User: A tryptophan sits in a loop just before the Cys-Gly-Pro-Cys motif of this target, a thioredoxin domain-containing protein from Candidatus Lokiarchaeota. How does a 67-residue minibinder meet it?

Target: MVKEITEDELDEYIKTKKIVIADFSAVWCGPCKTLGKILEEKVVPKLENRDDIALVKIDIDKNRGIAEGLQIMSVPTMMFFYKGQRIVFQGENGQNEDRIVGFSPNIDQVIFSLIEQLEKTPEED

Starting binder: DKEFLEHFIIIVESYIDQKEYVKETGDKFWKEHAEQNFIENLRSLFRGYGLEEKFEEILKILLKLLN

Predicted complex (target, then binder):
Amino acid sequence: MVKEITEDELDEYIKTKKIVIADFSAVWCGPCKTLGKILEEKVVPKLENRDDIALVKIDIDKNRGIAEGLQIMSVPTMMFFYKGQRIVFQGENGQNEDRIVGFSPNIDQVIFSLIEQLEKTPEED
Amino acid sequence: DKEFLEHFIIIVESYIDQKEYVKETGDKFWKEHAEQNFIENLRSLFRGYGLEEKFEEILKILLKLLN
Repeated sequence: MVKEITEDELDEYIKTKKIVIADFSAVWCGPCKTLGKILEEKVVPKLENRDDIALVKIDIDKNRGIAEGLQIMSVPTMMFFYKGQRIVFQGENGQNEDRIVGFSPNIDQVIFSLIEQLEKTPEED
Repeated sequence: DKEFLEHFIIIVESYIDQKEYVKETGDKFWKEHAEQNFIENLRSLFRGYGLEEKFEEILKILLKLLN
């Protein structure tokens, strides 16, 4: 279910989906494969009925331009977009973060917590 | 922890594979960033298991062994 897309397709998803979860990856990356298994087993099934949420993978060796533009210098790296805007969230030490760097064994819990937070805070509009 | 060790091994093997990728392709981006990529993945693992305070010591050992 996690579709590999290009940087141009990512721009389109960001414009058209309420929530975009972007997994930046590379084919040689062992932790990326482990993350992918968790996404397929624990995340994708719970999002099957959410046409407003996209979970996508971008190969940064094939899409170097967006990797440079977003300063993706490590894989896996996960970024979140809500209604066309890059999401900034508070990390474990209270610092603002716009991405999750590296493999985390509880990434599914983090993803669903962020989704829940985004849907609870309709501050704008 | 069996799960911690499994992920630790995956990260180490991935760094070795990444260095082979750089050697085979001449990729300048990863030549510059490969070590930092390894450091960040290892840091994330140690942080995720509550072991961040031990991270710097273990990292020094691994860099000597792998480089």

Model: Every structure and outcome here is computed, and none is measured in an experiment. That tryptophan is target Trp28. The binder's first helix lies against it and the nearby Gly30 and Pro31, while its second helix reaches the target loops around Ser74 and Phe103. Mutations are always in the binder, and each design is compared with the parent, the best design so far.

User: Ser44, in the second helix, rests on target Gly102 and hydrogen-bonds to the Phe103 backbone. What does Ser44Gly do?

Model: Computed binding goes up, and this design becomes the parent. Gly44 only grazes target Phe103 and Pro105, but binder Ile11, Asn41 and Leu45 gain contacts with Pro31, Gly102 and Phe103, respectively. Removing the side chain probably lets the helix settle closer.

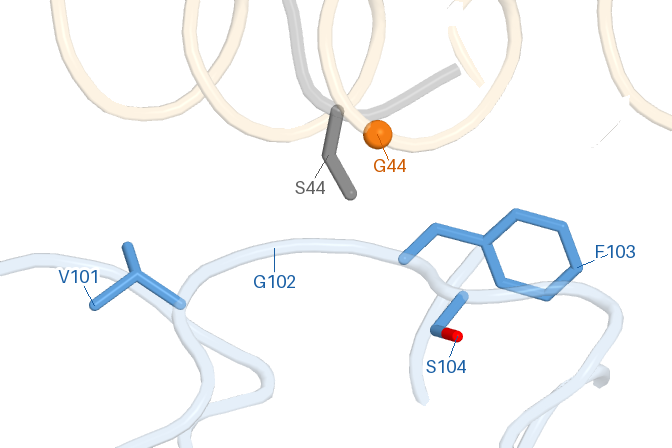
Ser44Gly beside target Gly102 and Phe103, with the old side chain gray, the new residue orange and the target blue. In every panel, a dashed line is a polar contact in that particular model; the text follows the consensus of the predictions, so the two can differ.

User: Gln18, in the first helix, leans on target Trp28. What about Gln18Val?

Model: It is predicted to improve binding and is carried forward. Valine keeps the Trp28 contact, and binder Ser14 picks up packing against Pro31. A compact nonpolar group may suit the indole ring better than a flexible amide.

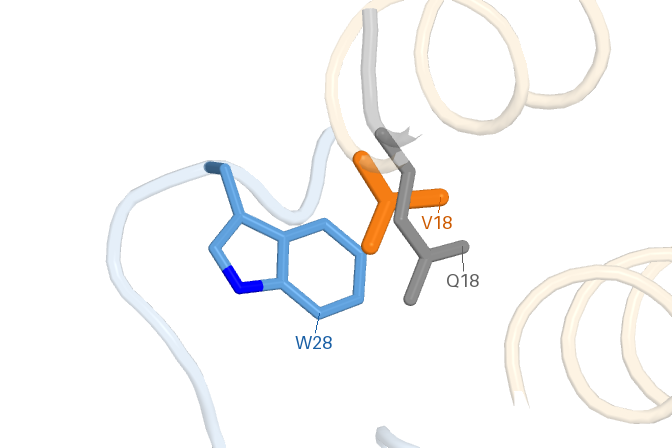
Gln18Val beside target Trp28.

User: Ile10 covers target Gly30 and Pro31, while Ile58, in the third helix, has no lasting target contact. How do Ile10Val and Ile58Thr fare together?

Model: The predicted effect is positive, and both join the parent. Val10 covers the same residues and Thr58 makes no steady contact, so the interface explains little and neither mutation can take the credit.

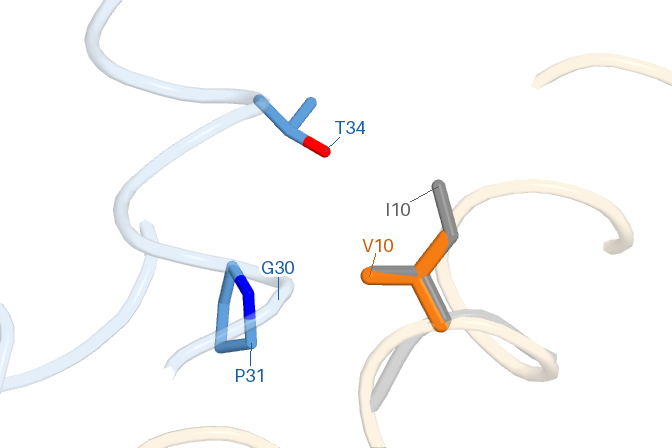
Ile10Val near target Gly30, Pro31 and Thr34.

User: Ser14 touches target Pro31 and hydrogen-bonds to the Gly30 backbone. And Ser14Asn?

Model: This design underperforms in silico and is dropped. Asparagine keeps both interactions and reaches Trp28, but binder Trp30 loses target Met73. The larger side chain may nudge the binder out of place.

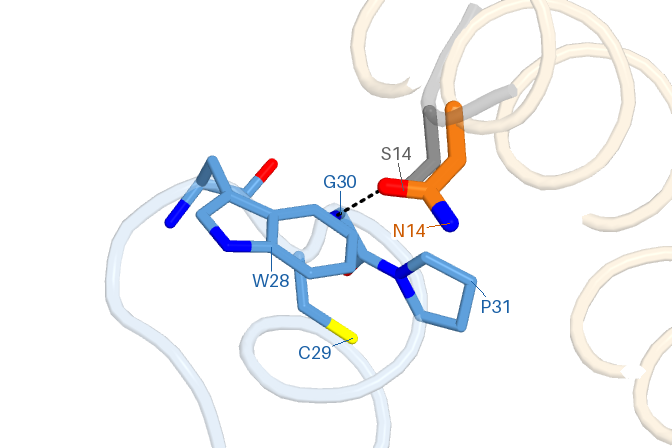
Ser14Asn beside target Trp28, Gly30 and Pro31.

User: Arg47, in the second helix, just brushes target Glu92. Does Arg47Tyr matter?

Model: Computed binding is about level, so the parent stays. Tyrosine is just as peripheral, suggesting that the positive charge contributes little.

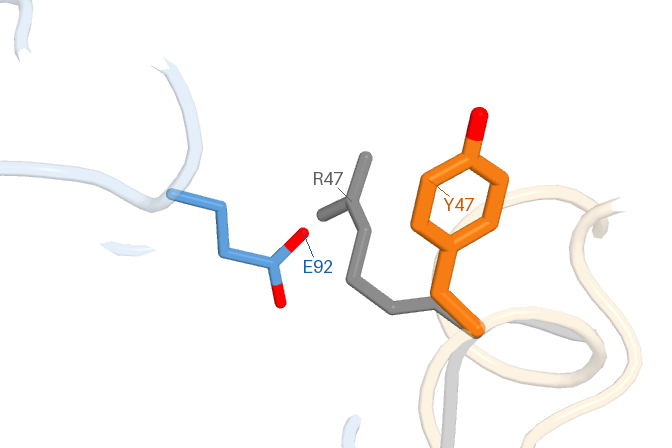
Arg47Tyr near target Glu92.

User: Val10 sits on target Gly30 and Pro31, and Leu45 on Phe103. What happens with Val10Gly and Leu45Ile?

Model: The pair is expected to reduce affinity sharply and is discarded. Gly10 hardly reaches its partners, and although Ile45 still meets Phe103, binder Ile11 no longer does. Lost nonpolar cover and a more flexible helix are plausible causes, but Ile45 may share the blame.

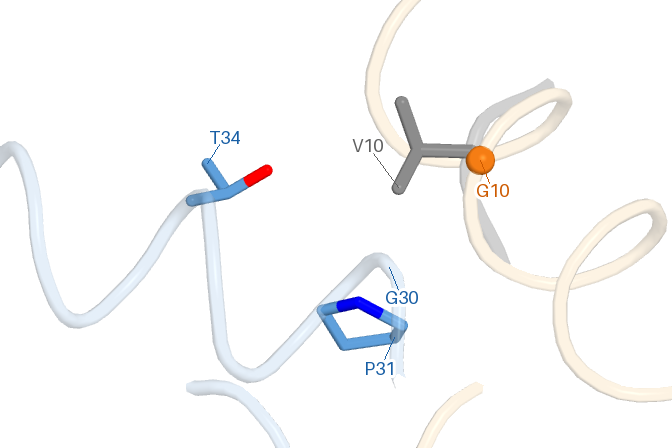
Val10Gly near target Gly30, Pro31 and Thr34.

User: Ile11 contacts target Pro31 and Phe103, and Glu40 lies against Val101. What about Ile11Val with Glu40Asp?

Model: The predicted effect is neutral, and the parent is retained. Asp40 keeps Val101 and adds a hydrogen bond to target Ser74, while Val11 only skims Pro31. Binder Ser14 and Asn37 lose their hydrogen bonds to Gly30 and Ser74, so gains and losses may cancel.

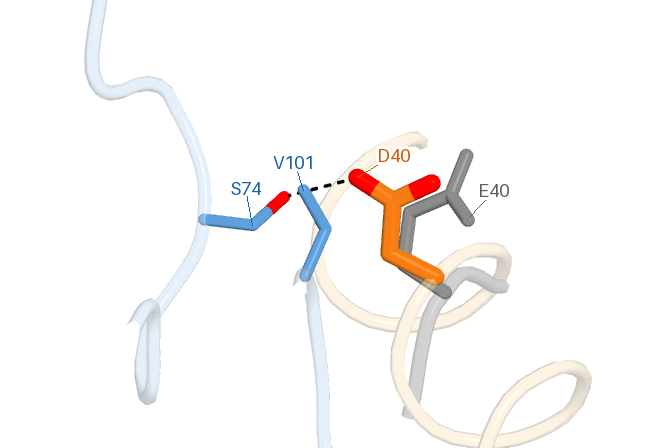
Glu40Asp beside target Ser74 and Val101.

User: Now Ser14Thr, Val18Ile, Asp27Glu and Asn41Val. Ser14 meets target Gly30 and Pro31, Val18 meets Trp28, and Asp27, in a loop, pairs with Arg64 close to Asp61. Asn41 touches Pro31 and Gly102 and hydrogen-bonds to the backbones of Val75 and Phe103.

Model: Computed binding goes down steeply, and none is kept. Thr14 adds contacts with Trp28 and Cys29, Ile18 stays on Trp28, and Glu27 retains the salt bridge. Val41 still packs, but its side chain cannot hydrogen-bond, making it a likely though unproven culprit. Binder Trp30 also loses Met73 and Ser74, and Ile11 loses Phe103.

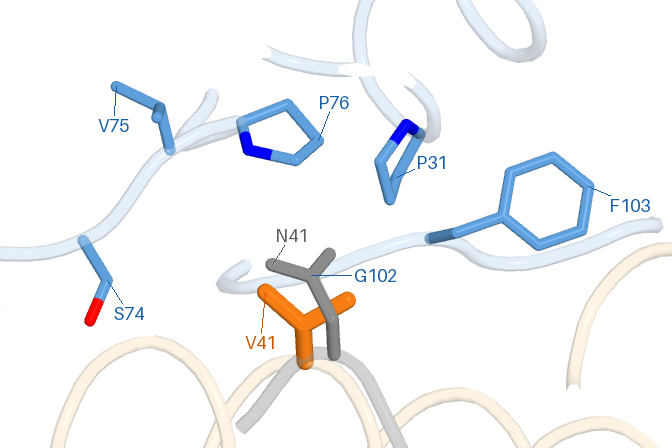
Asn41Val among target Pro31, Val75, Gly102 and Phe103.

User: What if His7Gln and Asp27Asn accompany Ile11Val and Glu40Asp? His7 rests on target Phe103, Asp27 lies by Arg64 and Asp61, Ile11 touches Pro31 and Phe103, and Glu40 touches Val101.

Model: This combination outperforms the parent in silico and replaces it. Gln7 keeps Phe103, Val11 skims Pro31, and Asp40 again bonds to Ser74. Asn27 gives up the salt bridge but removes a negative charge near target Asp61. Binder Phe29 trades Ile60 for Met73, Trp30 loses Met73, and Ser14 loses its hydrogen bond.

Since Ile11Val and Glu40Asp are neutral as a pair, the gain probably involves position 7 or 27, perhaps through reduced repulsion at 27.

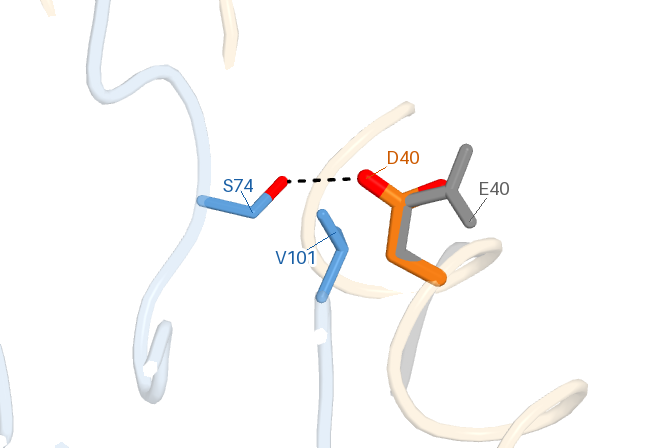
Glu40Asp with target Ser74 and Val101.

User: Tyr21, in the first helix, lies against target Trp28, and Gly44 grazes Phe103 and Pro105. How about Tyr21Arg with Gly44Asn?

Model: The predicted effect is strongly negative, so the parent stands. Arg21 still meets Trp28, Asn44 bonds to the Phe103 backbone, and binder Gln7 and Ser14 gain hydrogen bonds to Thr34 and Gly30. Yet Ser14, Trp30 and Asn41 lose packing on target Pro31, Ser74 and Gly102, respectively. Bulk at 44 may prop the interface open, though losing the aromatic ring at 21 could also count.

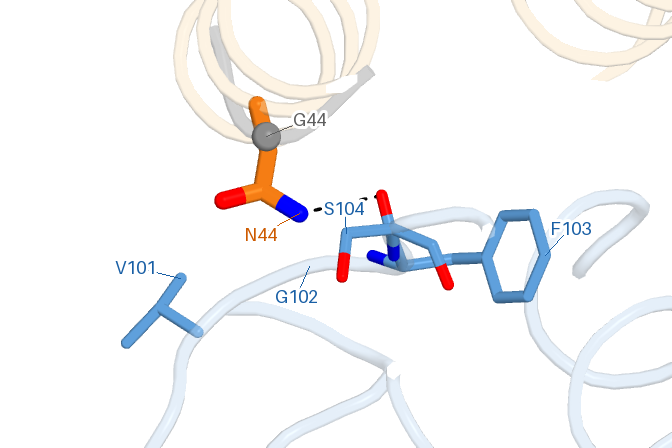
Gly44Asn beside target Gly102 and Phe103.

User: And Tyr21Phe alone, at that same contact with target Trp28?

Model: Computed binding hardly moves, and Tyr21 stays. Phenylalanine packs against Trp28 too, so the hydroxyl appears dispensable.

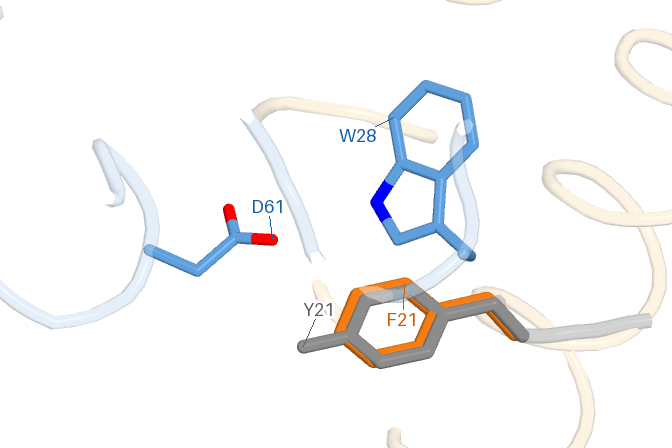
Tyr21Phe near target Trp28 and Asp61.

User: Asp40 bonds to target Ser74 and touches Val101, while Gly44 lies by Phe103 and Pro105. What do Asp40Gln and Gly44Lys do?

Model: They are predicted to impair binding severely and are set aside. The binder shifts, leaving Gln40 without a steady partner and Lys44 just reaching target Glu97. Binder Gln7 loses Phe103, and Ser14 and Asn41 lose Pro31. Lysine may not fit where glycine sits, although the lost Ser74 bond is another candidate.

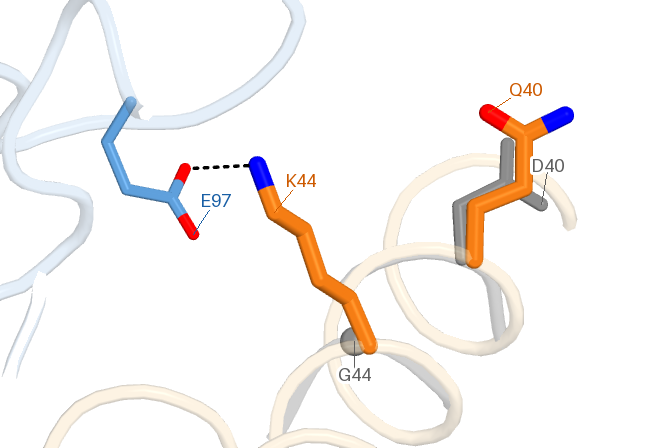
Asp40Gln and Gly44Lys with target Glu97, the parent superimposed on the variant.

User: Gln7 rests on target Phe103. What about Gln7Glu?

Model: No real change in affinity is expected, and the parent remains. Glutamate makes the same contact, so this spot seems to tolerate a charge.

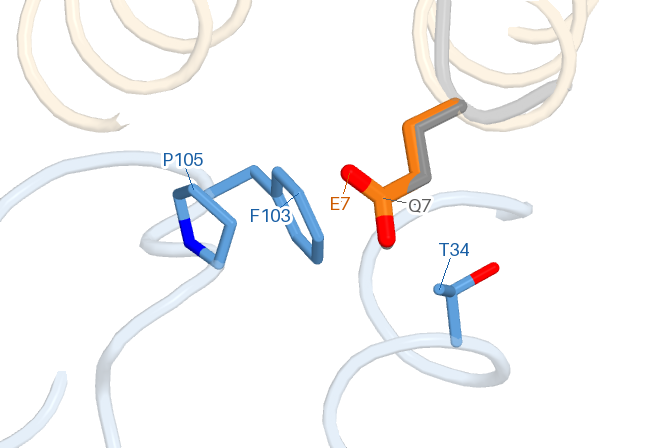
Gln7Glu near target Thr34, Phe103 and Pro105.

User: Val10 covers target Gly30 and Pro31. What does restoring isoleucine with Val10Ile do?

Model: It matches the parent in silico, so Val10 stays. Either branched side chain covers this patch, which hints that the earlier gain owes something to Ile58Thr, though the surrounding sequence now differs.

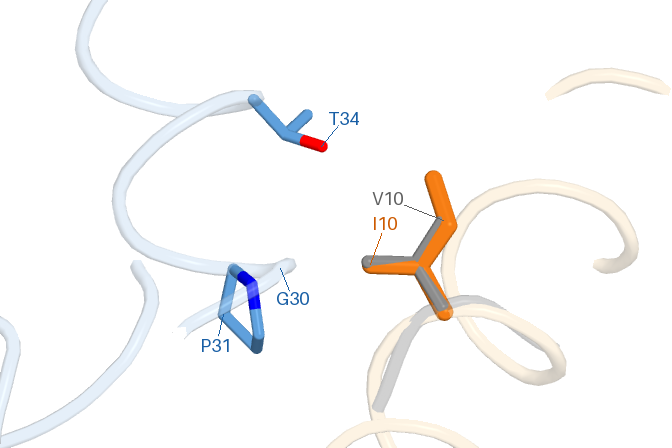
Val10Ile near target Gly30, Pro31 and Thr34.

User: Consider Val11Ile, Asp40Glu, Asn41Lys and Arg47Asp. Val11 skims target Pro31, Asp40 meets Ser74 and Val101, Asn41 bonds to the Val75 and Phe103 backbones, and Arg47 brushes Glu92.

Model: Computed binding goes down drastically, and the design is dropped. No reliable placement emerges, so its contacts are unknown. Ile11 and Glu40 both occur in earlier parents, which casts suspicion on a long, charged lysine in the snug site at 41, or on aspartate near the acidic Glu92.

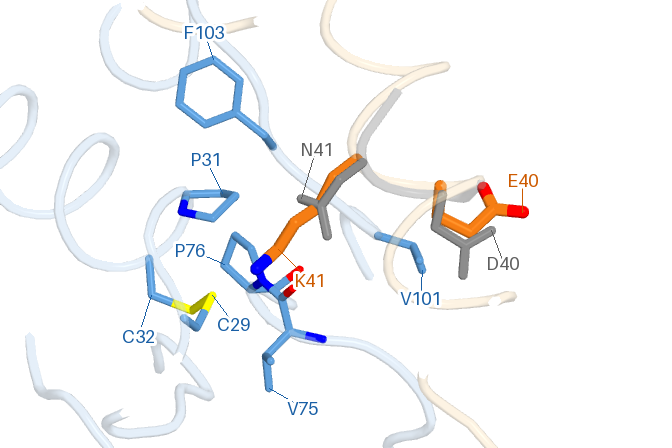
Asn41Lys and Asp40Glu near target Pro31, Val75, Val101 and Phe103, overlaid on the parent's pose.

User: What about Tyr21Phe, Asn27Leu, Asn37Asp and Gly48Leu? Tyr21 meets target Trp28, Asn27 grazes Asp61, Asn37 touches Ser74 and bonds to the Val75 backbone, and Gly48 bonds through its own backbone to Asn106.

Model: This set underperforms badly in silico and is not kept. The binder's position is too uncertain to assign contacts. Tyr21Phe is neutral alone, so the others are likelier causes: Asp37 lacks the amide hydrogen-bond donor, and Leu48 may crowd the Asn106 loop.

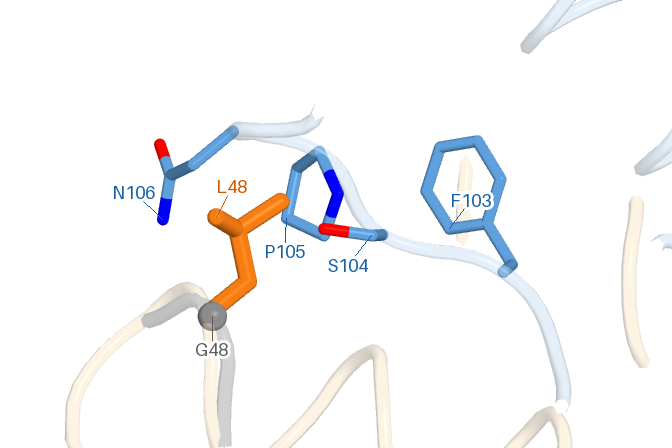
Gly48Leu near target Phe103, Pro105 and Asn106, overlaid on the parent's pose.

User: Arg47 still only brushes target Glu92. And Arg47Asn?

Model: The predicted effect is negligible, leaving the parent in place. Asparagine, like tyrosine, scarcely reaches Glu92, as expected for a position at the rim.

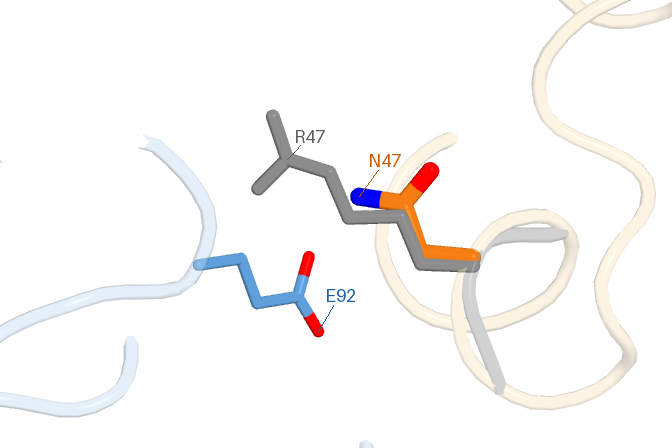
Arg47Asn near target Glu92.

User: Take Val10Ser, Phe29Arg, Asn37Tyr and Leu45Val. Val10 covers target Gly30 and Pro31, Phe29 lies on Arg64 and Met73, Asn37 meets Ser74 and Val75, and Leu45 touches Phe103.

Model: They are expected to reduce affinity greatly and are discarded. Ser10 only grazes Thr34, Arg29 trades its packing for a bond to the Ile72 backbone, and Val45 stays on Phe103. Tyr37 contacts Trp28, Cys29 and Val75 but loses the backbone hydrogen bond. Both lost packing and added bulk could contribute.

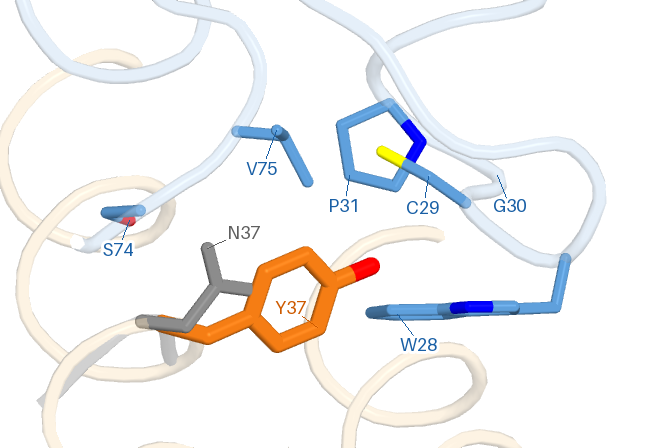
Asn37Tyr among target Trp28, Cys29, Ser74 and Val75.

User: Which design is best overall?

Model: The parent carrying His7Gln, Ile10Val, Ile11Val, Gln18Val, Asp27Asn, Glu40Asp, Ser44Gly and Ile58Thr. It far outperforms the start in silico, and its interface is predicted with confidence.

Final binder: DKEFLEQFIVVVESYIDVKEYVKETGNKFWKEHAEQNFIDNLRGLFRGYGLEEKFEETLKILLKLLN

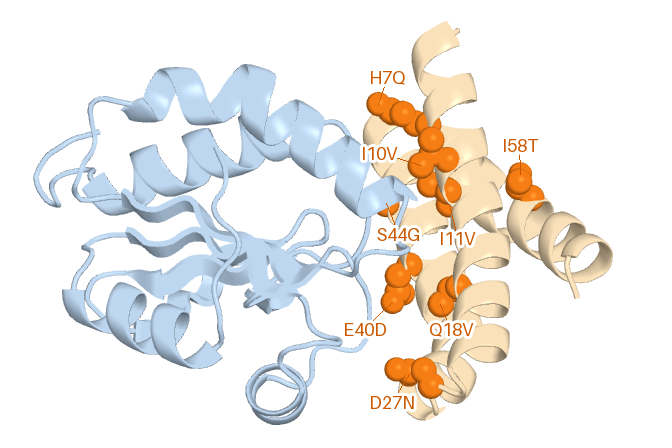
The final complex, with the target pale blue, the binder pale orange and side chains that differ from the start as orange spheres.

User: What does this target want from a binder?

Model: The predictions favor nonpolar cover over the target's Trp28, Gly30 and Pro31: valine at binder position 18, tyrosine or phenylalanine at 21, and valine or isoleucine at 10, with a small serine at 14. Binder Trp30, which is never varied, packs on target Trp28, Ile60, Ser74 and Val75 and bonds to Asp61. Beside it, binder Phe29 covers Arg64 and Met73.

Further along the second helix, they favor asparagines at 37 and 41 for hydrogen bonds to the target backbone, an acidic residue at 40, glycine at 44 for a close approach, and Leu45 against target Phe103. Positions 7 and 47 accept some variety.

They argue against enlarging Ser14 and, less certainly because those mutations come in groups, against bulk at 44 or 48, a tiny residue at 10, and replacing Asn37 or Asn41. An added hydrogen bond does not appear to make up for lost close packing.